The starting design was a 68-residue minibinder with three helices, modelled against a mycothiol-dependent enzyme of the maleylpyruvate isomerase family from Actinomycetes. All structures and binding outcomes here were predicted, not measured.

Target sequence: MPDPMAPGAKTKYLDTSAPLTESIGELTAEQWAGQSACPGWSRADVVLHLIDTQREFFARHGMRLGPPPDAGNPAAAWRDHRGNVADLLSDPDVAGLRFEGWFGPTSVGSTLNDFYGFDMLVHGWDILAGTGADRVFSDSEMDELDAAIAGFGDQLYTDGICQGPLAAPANADRQTRILAQLGRRG

Starting design: MEGAFFFFLFFFFLYMLKYFKKKKGFDDEEDREQYERIKRRLERYAKKNPDNEALSKLLDEFKKIREN

This is the structural model for those sequences.
């Protein structure tokens, strides 16, 4: 019997990725080539990273997502990728496929939405930083970020990859505190 | 600043490093092809960030897998 994760995985993926998809649709060519909040990375680099890591995850499970992305057209590449993932997740045998993950037994759908969903939320902020638009997380999105941060624990700060969190002001709002935990100045 | 920033870039690569270390070879052509794609991607990232010691060390660890 598939668990409740499998029936909701497509909807969750589309919901989590919708704000990112809208923001991607608004970026100008100059902004795509410009510096994201990730030092040394253009906004295109960030979005192609999201696509590439999700594609490799599905490849590990024998699942095809069509041709490789066109780095010269990241907006179209993202939209095509998102649709391909949604199509795969329509199959409950795909979403419910179980394997041994980083933190123990899990499913394709749960991993995609817990790990890569977190990545999409955070990098959604990274691509809008400096554009004049704001990525404002909803309460539900902040709950998810908090849960992911707690679930990763000390792995967030693995030596040589990530320093510890930034200090946040004592009166910082919830989003600023979450971003500081992730090394970002919100 | 850069250290905290790269966690999710690196998490994928650390996960794949752990996966490939558990395997004791590349008996499957798909595994070998995926390893090569991931290694090439990591090489590109290291070139874009030549002062990032974590990327350099991660690339070195990836290269060692092929030799085992």
């Amino acid at each position: 019997m598939p668990d409740p994760m499998a029936p909701g995985a497509k909807t969750k993926y589309l919901d989590t990725s919708a704000p990112l998809t809208e923001s991607i649709g608004e970026l100008t060519a100059e902004q795509w080539a410009g510096q994201s909040a990730c030092p040394g990375w253009s906004r295109a680099d960030v979005v192609l990273h999201l696509i590439d890591t999700q594609r490799e995850f599905f490849a590990r499970h024998g699942m095809r997502l069509g041709p490789p992305p066109d780095a010269g057209n990241p907006a179209a590449a993202w939209r095509d990728h998102r649709g391909n993932v949604a199509d795969l997740l329509s199959d409950p045998d795909v979403a419910g496929l179980r394997f041994e993950g980083w933190f123990g037994p899990t499913s394709v759908g749960s991993t995609l939405n817990d790990f890569y969903g977190f990545d999409m939320l955070v990098h959604g902020w990274d691509i809008l930083a400096g554009t004049g638009a704001d990525r404002v997380f909803s309460d539900s999105e902040m709950d998810e970020l908090d849960a992911a941060i707690a679930g990763f624990g000390d792995q967030l700060y693995t030596d040589g990859i990530c320093q510890g969190p930034l200090a946040a002001p004592a009166n910082a709002d919830r989003q600023t505190r979450i971003l500081a935990q992730l090394g970002r100045r919100g | 600043m850069e250290g905290a920033f790269f966690f999710f870039l690196f998490f994928f690569f650390l996960y794949m490093l752990k996966y490939f270390k558990k395997k004791k070879g590349f008996d499957d052509e798909e595994d070998r092809e995926q390893y090569e794609r991931i290694k090439r991607r990591l090489e590109r990232y290291a070139k874009k960030n030549p002062d990032n010691e974590a990327l350099s060390k991660l690339l070195d660890e990836f290269k060692k897998i092929r030799e085992n």

The binder's first helix laid a run of phenylalanines against largely hydrophobic target residues, including Trp41, Trp102, Phe118, Phe152 and Leu156. Its second helix faced the target's charged Asp52, Glu56 and Arg60, and its third touched Ile161. Each mutant was made from the best design so far, called the parent sequence.

The first mutant combined F7L, L9Q and A54V. In the first helix, Phe7 had rested against the target's Phe152, Leu156 and Cys162, and Leu9 against Trp41 and His49; Ala54 had supplied the third helix's contact with Ile161. This variant was predicted to engage the target less strongly than the parent sequence did, and was dropped. No reliable pose emerged. Lost hydrophobic surface was a plausible cause, though the substitutions could not be separated.

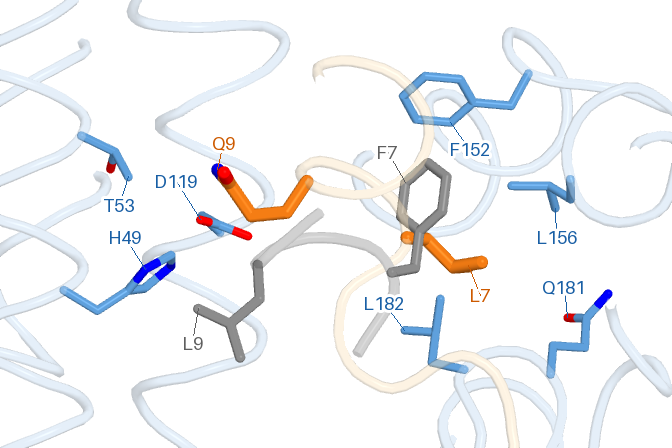
F7L and L9Q near target His49, Phe152 and Leu156, with old side chains gray, new ones orange and target residues blue. In every panel, a dashed line is a polar contact in that particular model; the discussion ignores those that don't recur across predictions.

K18R changed a first-helix lysine that had leaned on the target's Trp102. Its computed effect on binding was positive, and it entered the parent sequence. Arg18 met the same tryptophan, its flat guanidinium group perhaps suiting the indole ring better than lysine's tip had.

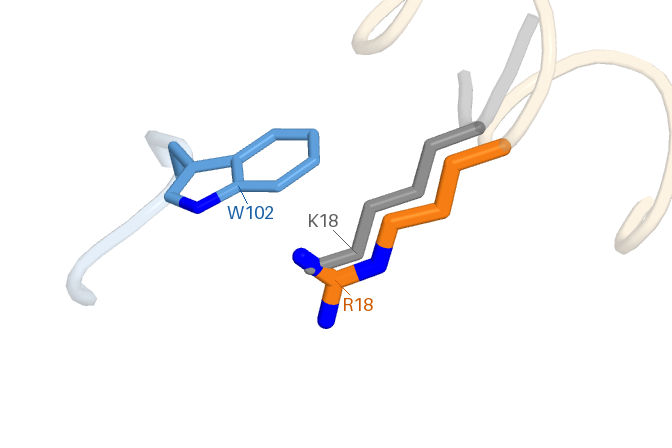
K18R beside target Trp102.

G3A, F5L and F7H came together near the binder's N-terminus. Gly3 had grazed target residues Cys162 to Gly164, Phe5 had lain against the loops bearing Pro39 and Arg184, and Phe7 against Phe152, Gln155, Leu156 and Cys162. With these applied, predicted binding was greatly reduced, and none was kept. The binder could not be placed with confidence, possibly because two large hydrophobic rings were replaced at once.

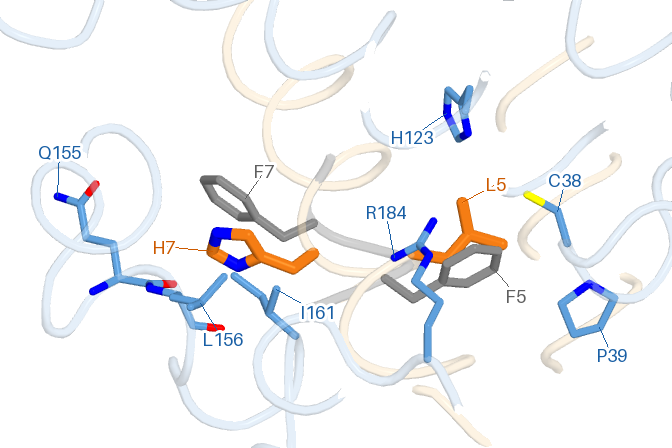
F7H and F5L among target Pro39, Gln155, Leu156 and Arg184.

M16W replaced a first-helix methionine lying along the target's Arg60. Judged against the parent sequence, the modelled effect was a large reduction in binding, so Met16 stayed. The pose became uncertain; a rigid indole may not have fitted where a flexible chain had.

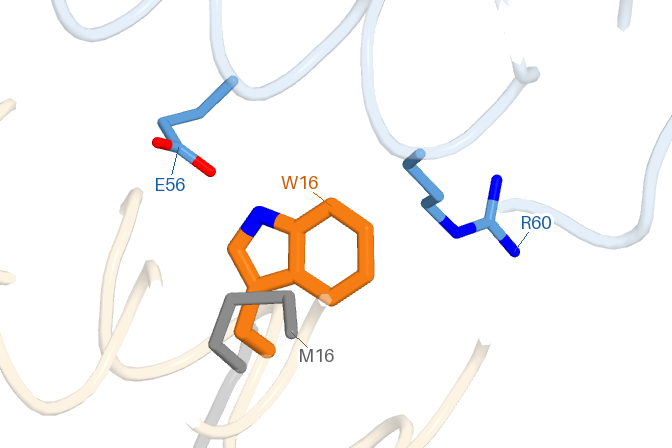
M16W near target Glu56 and Arg60.

The next mutant carried F12Y, Y15K and N49Y. Phe12 had touched the target's Glu56, Tyr15 had met Trp102 and hydrogen-bonded to the Glu100 backbone, and the binder's loop residue Asn49 had brushed Pro39 to Trp41. The variant was predicted to engage far less strongly than the parent sequence and was discarded. With three changes and no dependable pose, the cause remained open.

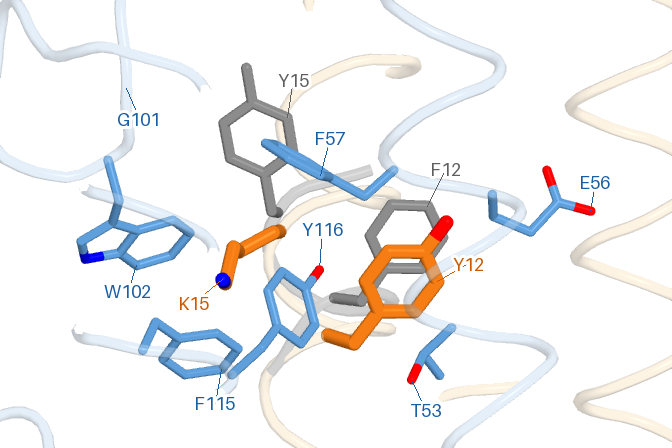
Y15K and F12Y laid onto the earlier design's pose, near target Glu56, Trp102 and Tyr116.

Q34D altered a second-helix glutamine that had hydrogen-bonded to the target's Arg60 and to both the backbone and side chain of Glu56. Its computed effect on binding was strongly negative, and Gln34 was retained. No convincing complex formed. Aspartate, shorter and unable to donate side-chain hydrogen bonds, probably broke this network while bringing like charge toward Glu56.

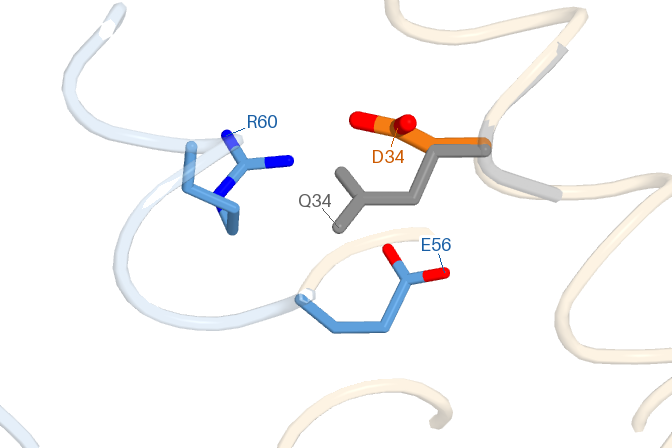
Q34D laid onto the earlier design's pose, beside target Glu56 and Arg60.

L14V shortened a first-helix residue that had spanned the target's Trp102 and Ile161. With it applied, binding was expected to be much weaker, so leucine remained. The model settled on no clear pose. Valine's shorter reach and lower helix propensity could both have contributed.

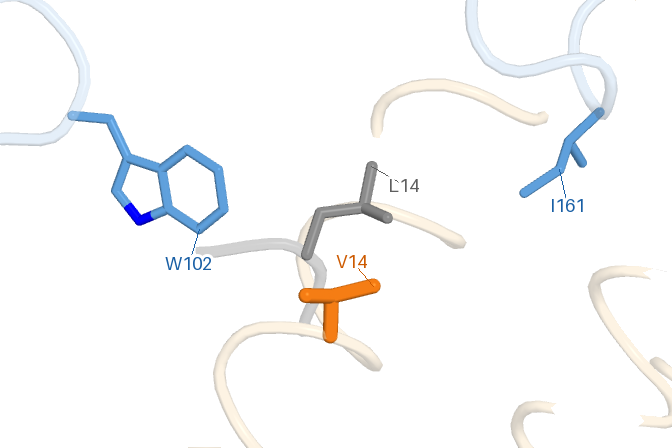
L14V with target Trp102 and Ile161.

F8K replaced a first-helix ring nestled against the target's Phe118, Leu156 and Leu182. Relative to the parent sequence, the predicted effect was a steep reduction in binding, and the mutant was rejected. Its contacts could not be trusted, but burying a charge among these hydrophobic residues was likely costly.

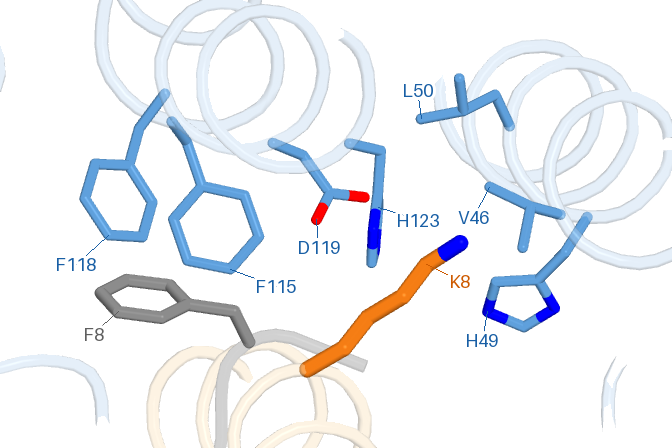
F8K near target Phe115, Phe118 and Asp119.

A4S, F5H and Y15D were tried together. Ala4, in the binder's opening loop, had skimmed the target around Cys162 and Leu182; Phe5 had contacted Ala37 to Pro39, Gly183 and Arg184; and Tyr15 had met Trp102 and the Glu100 backbone. This variant was predicted to engage far more strongly than the parent sequence and replaced it. Ser4 hydrogen-bonded to the target's Gln181 backbone, His5 to the backbones of Leu182 and Gly183, and both used their own backbones to bond with Arg184. Asp15 formed a salt bridge with target Arg60 while still touching Trp102. Elsewhere, binder Phe8 left Leu156 and Leu182 and gained Phe115. The added polar contacts plausibly anchored the helix, although no substitution could be credited alone.

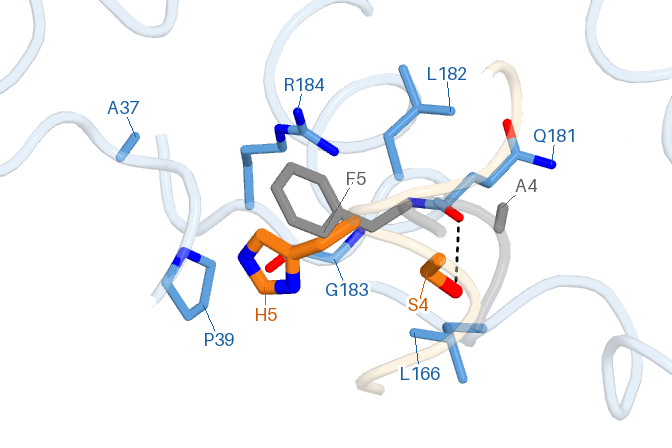
F5H and A4S beside target Pro39 and Gln181 to Arg184.

Another mutant joined F11V, L14W and R37V. Phe11 had sat among the target's Trp102, Phe103 and Phe152, Leu14 against Trp102, and the second helix's Arg37 in a salt bridge with Glu56. The computed effect on binding was sharply negative, and the parent sequence stood. No credible pose remained. Lost aromatic packing, crowding by tryptophan and the missing charge pair were all possible causes.

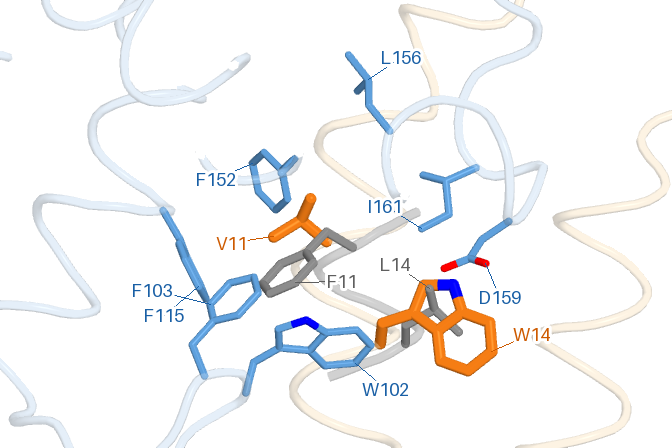
F11V and L14W among target Trp102, Phe103, Phe152 and Ile161.

L9H changed a leucine that by then touched only the target's Trp41. With it applied, modelled binding was reduced, so Leu9 was kept. His9 contacted target Trp41, His49 and His123 and hydrogen-bonded to His49, but the binder shifted. Its Ser4 lost contact with Leu182, and its His5 lost backbone hydrogen bonds to Leu182 and Arg184. The local gains apparently did not repay the disturbance at the N-terminus.

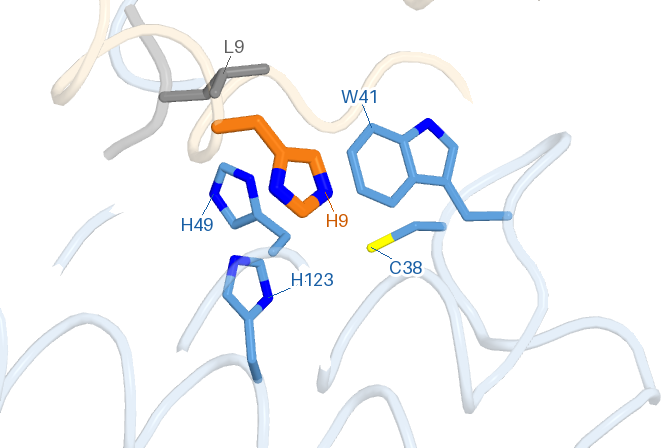
L9H with target Cys38, Trp41, His49 and His123.

F8Y, F10I and R37Y followed. Phe8 had been surrounded by the target's Phe115, Tyr116, Phe118, Asp119 and Phe152, Phe10 had covered Leu156 and Ile161, and Arg37 had paired with Glu56. Against the parent sequence, the predicted effect was a large reduction in binding, and all were dropped. The binder's placement was unreliable. A buried hydroxyl, reduced packing or the lost salt bridge might each have mattered.

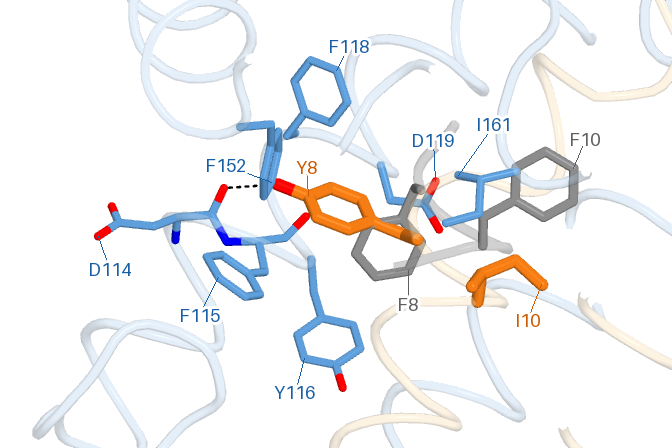
F8Y and F10I near target Phe115, Phe118, Phe152 and Ile161.

F8R alone changed the ring in that same largely aromatic target pocket. The variant was computed to engage far less strongly than the parent sequence and was set aside. It had no well-defined pose. As with lysine, the pocket seemed unable to accommodate a positive charge, even with the target's Asp119 nearby.

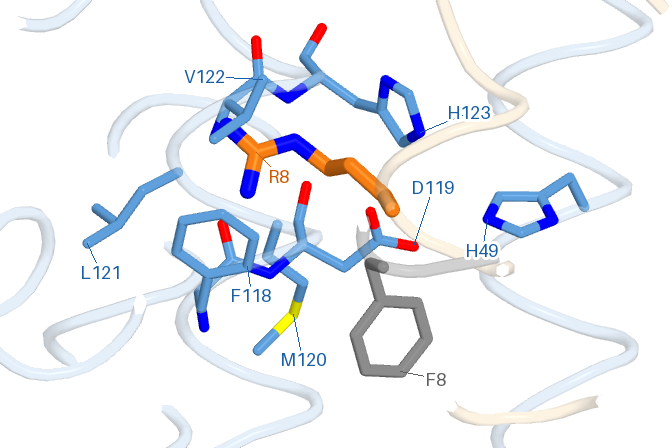
F8R laid onto the earlier design's pose, near target Phe118, Asp119 and His123.

D15S replaced the aspartate that had paired with the target's Arg60 and touched Trp102. Its predicted effect on binding was strongly negative, so Asp15 stayed. Ser15 still hydrogen-bonded to Arg60, but the pose moved, and binder Ser4, His5 and Phe6 lost contacts with Arg184, Pro39 and Trp41, respectively. A neutral hydrogen bond apparently could not stand in for the salt bridge, suggesting that Asp15 had contributed to the earlier triple mutant's gain.

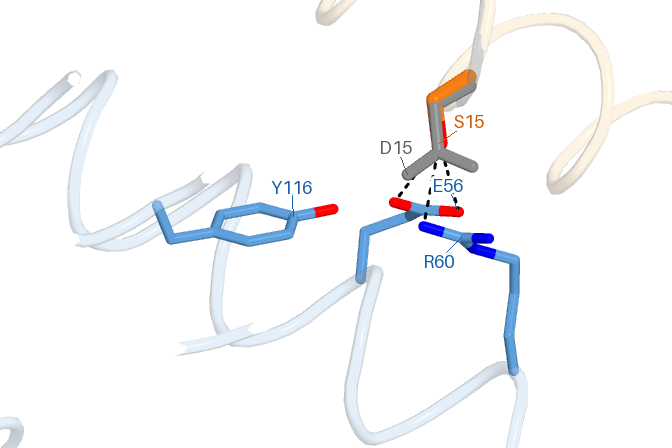
D15S with the old binder laid onto the new pose, near target Glu56, Arg60 and Tyr116.

F11L exchanged the ring lying among the target's Trp102, Phe103 and Phe152 for an aliphatic side chain. With it applied, expected binding was greatly reduced, and Phe11 was retained. No trustworthy pose was found. Hydrophobicity alone seemed insufficient here, as the cluster probably needed a ring's size and flat face.

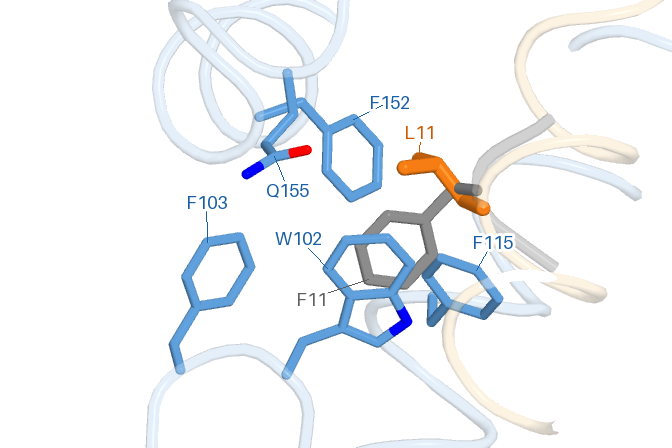
F11L among target Trp102, Phe103, Phe115 and Phe152.

Y19F removed the hydroxyl from a first-helix tyrosine resting on the target's Arg60. Judged against the parent sequence, the modelled effect on binding was an improvement, and it was adopted. Phe19 stayed on Arg60, and binder Gln34 gained packing there, while Phe7 lost target Gly153 and Lys48 its salt bridge to target Asp45. The hydroxyl appeared dispensable, but these contacts did not clearly explain the gain.

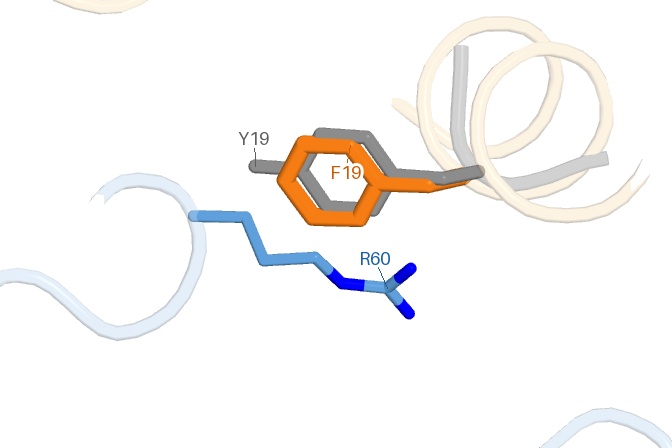
Y19F beside target Arg60.

That mutant was the best design overall. It carried A4S, F5H, Y15D, K18R and Y19F, had a confidently modelled interface, and was predicted to bind far better than the start.

Final design: MEGSHFFFLFFFFLDMLRFFKKKKGFDDEEDREQYERIKRRLERYAKKNPDNEALSKLLDEFKKIREN

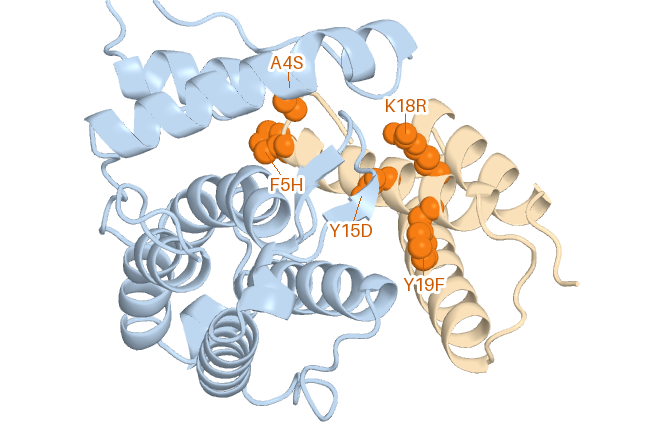
The whole final complex, with the target pale blue, the binder pale orange and side chains that differ from the start as orange spheres.

For this target, the predictions favored a binder helix with a hydrophobic, largely aromatic center: phenylalanine at position 8 against the target's Phe115, Tyr116 and Phe118, phenylalanine at 11 against Trp102, Phe103 and Phe152, and leucines at 9 and 14. Binder Phe7, Phe10 and Phe12 extended this surface but were changed only in combinations. Around it, they favored Arg18 on the target's Trp102, and Asp15, a flexible Met16 and Phe19 around the target's Arg60. On the second helix, Gln34 supplied hydrogen bonds to target Glu56, and Arg37, never tested alone, a salt bridge. Binder Ser4 and His5 bonded to the target's C-terminal segment, with their individual worth unresolved. The predictions disfavored positive charge at position 8, smaller side chains at 11 or 14, tryptophan at 16, serine in place of the acid at 15, aspartate at 34, and new contacts gained at the expense of the binder's N-terminal hydrogen bonds.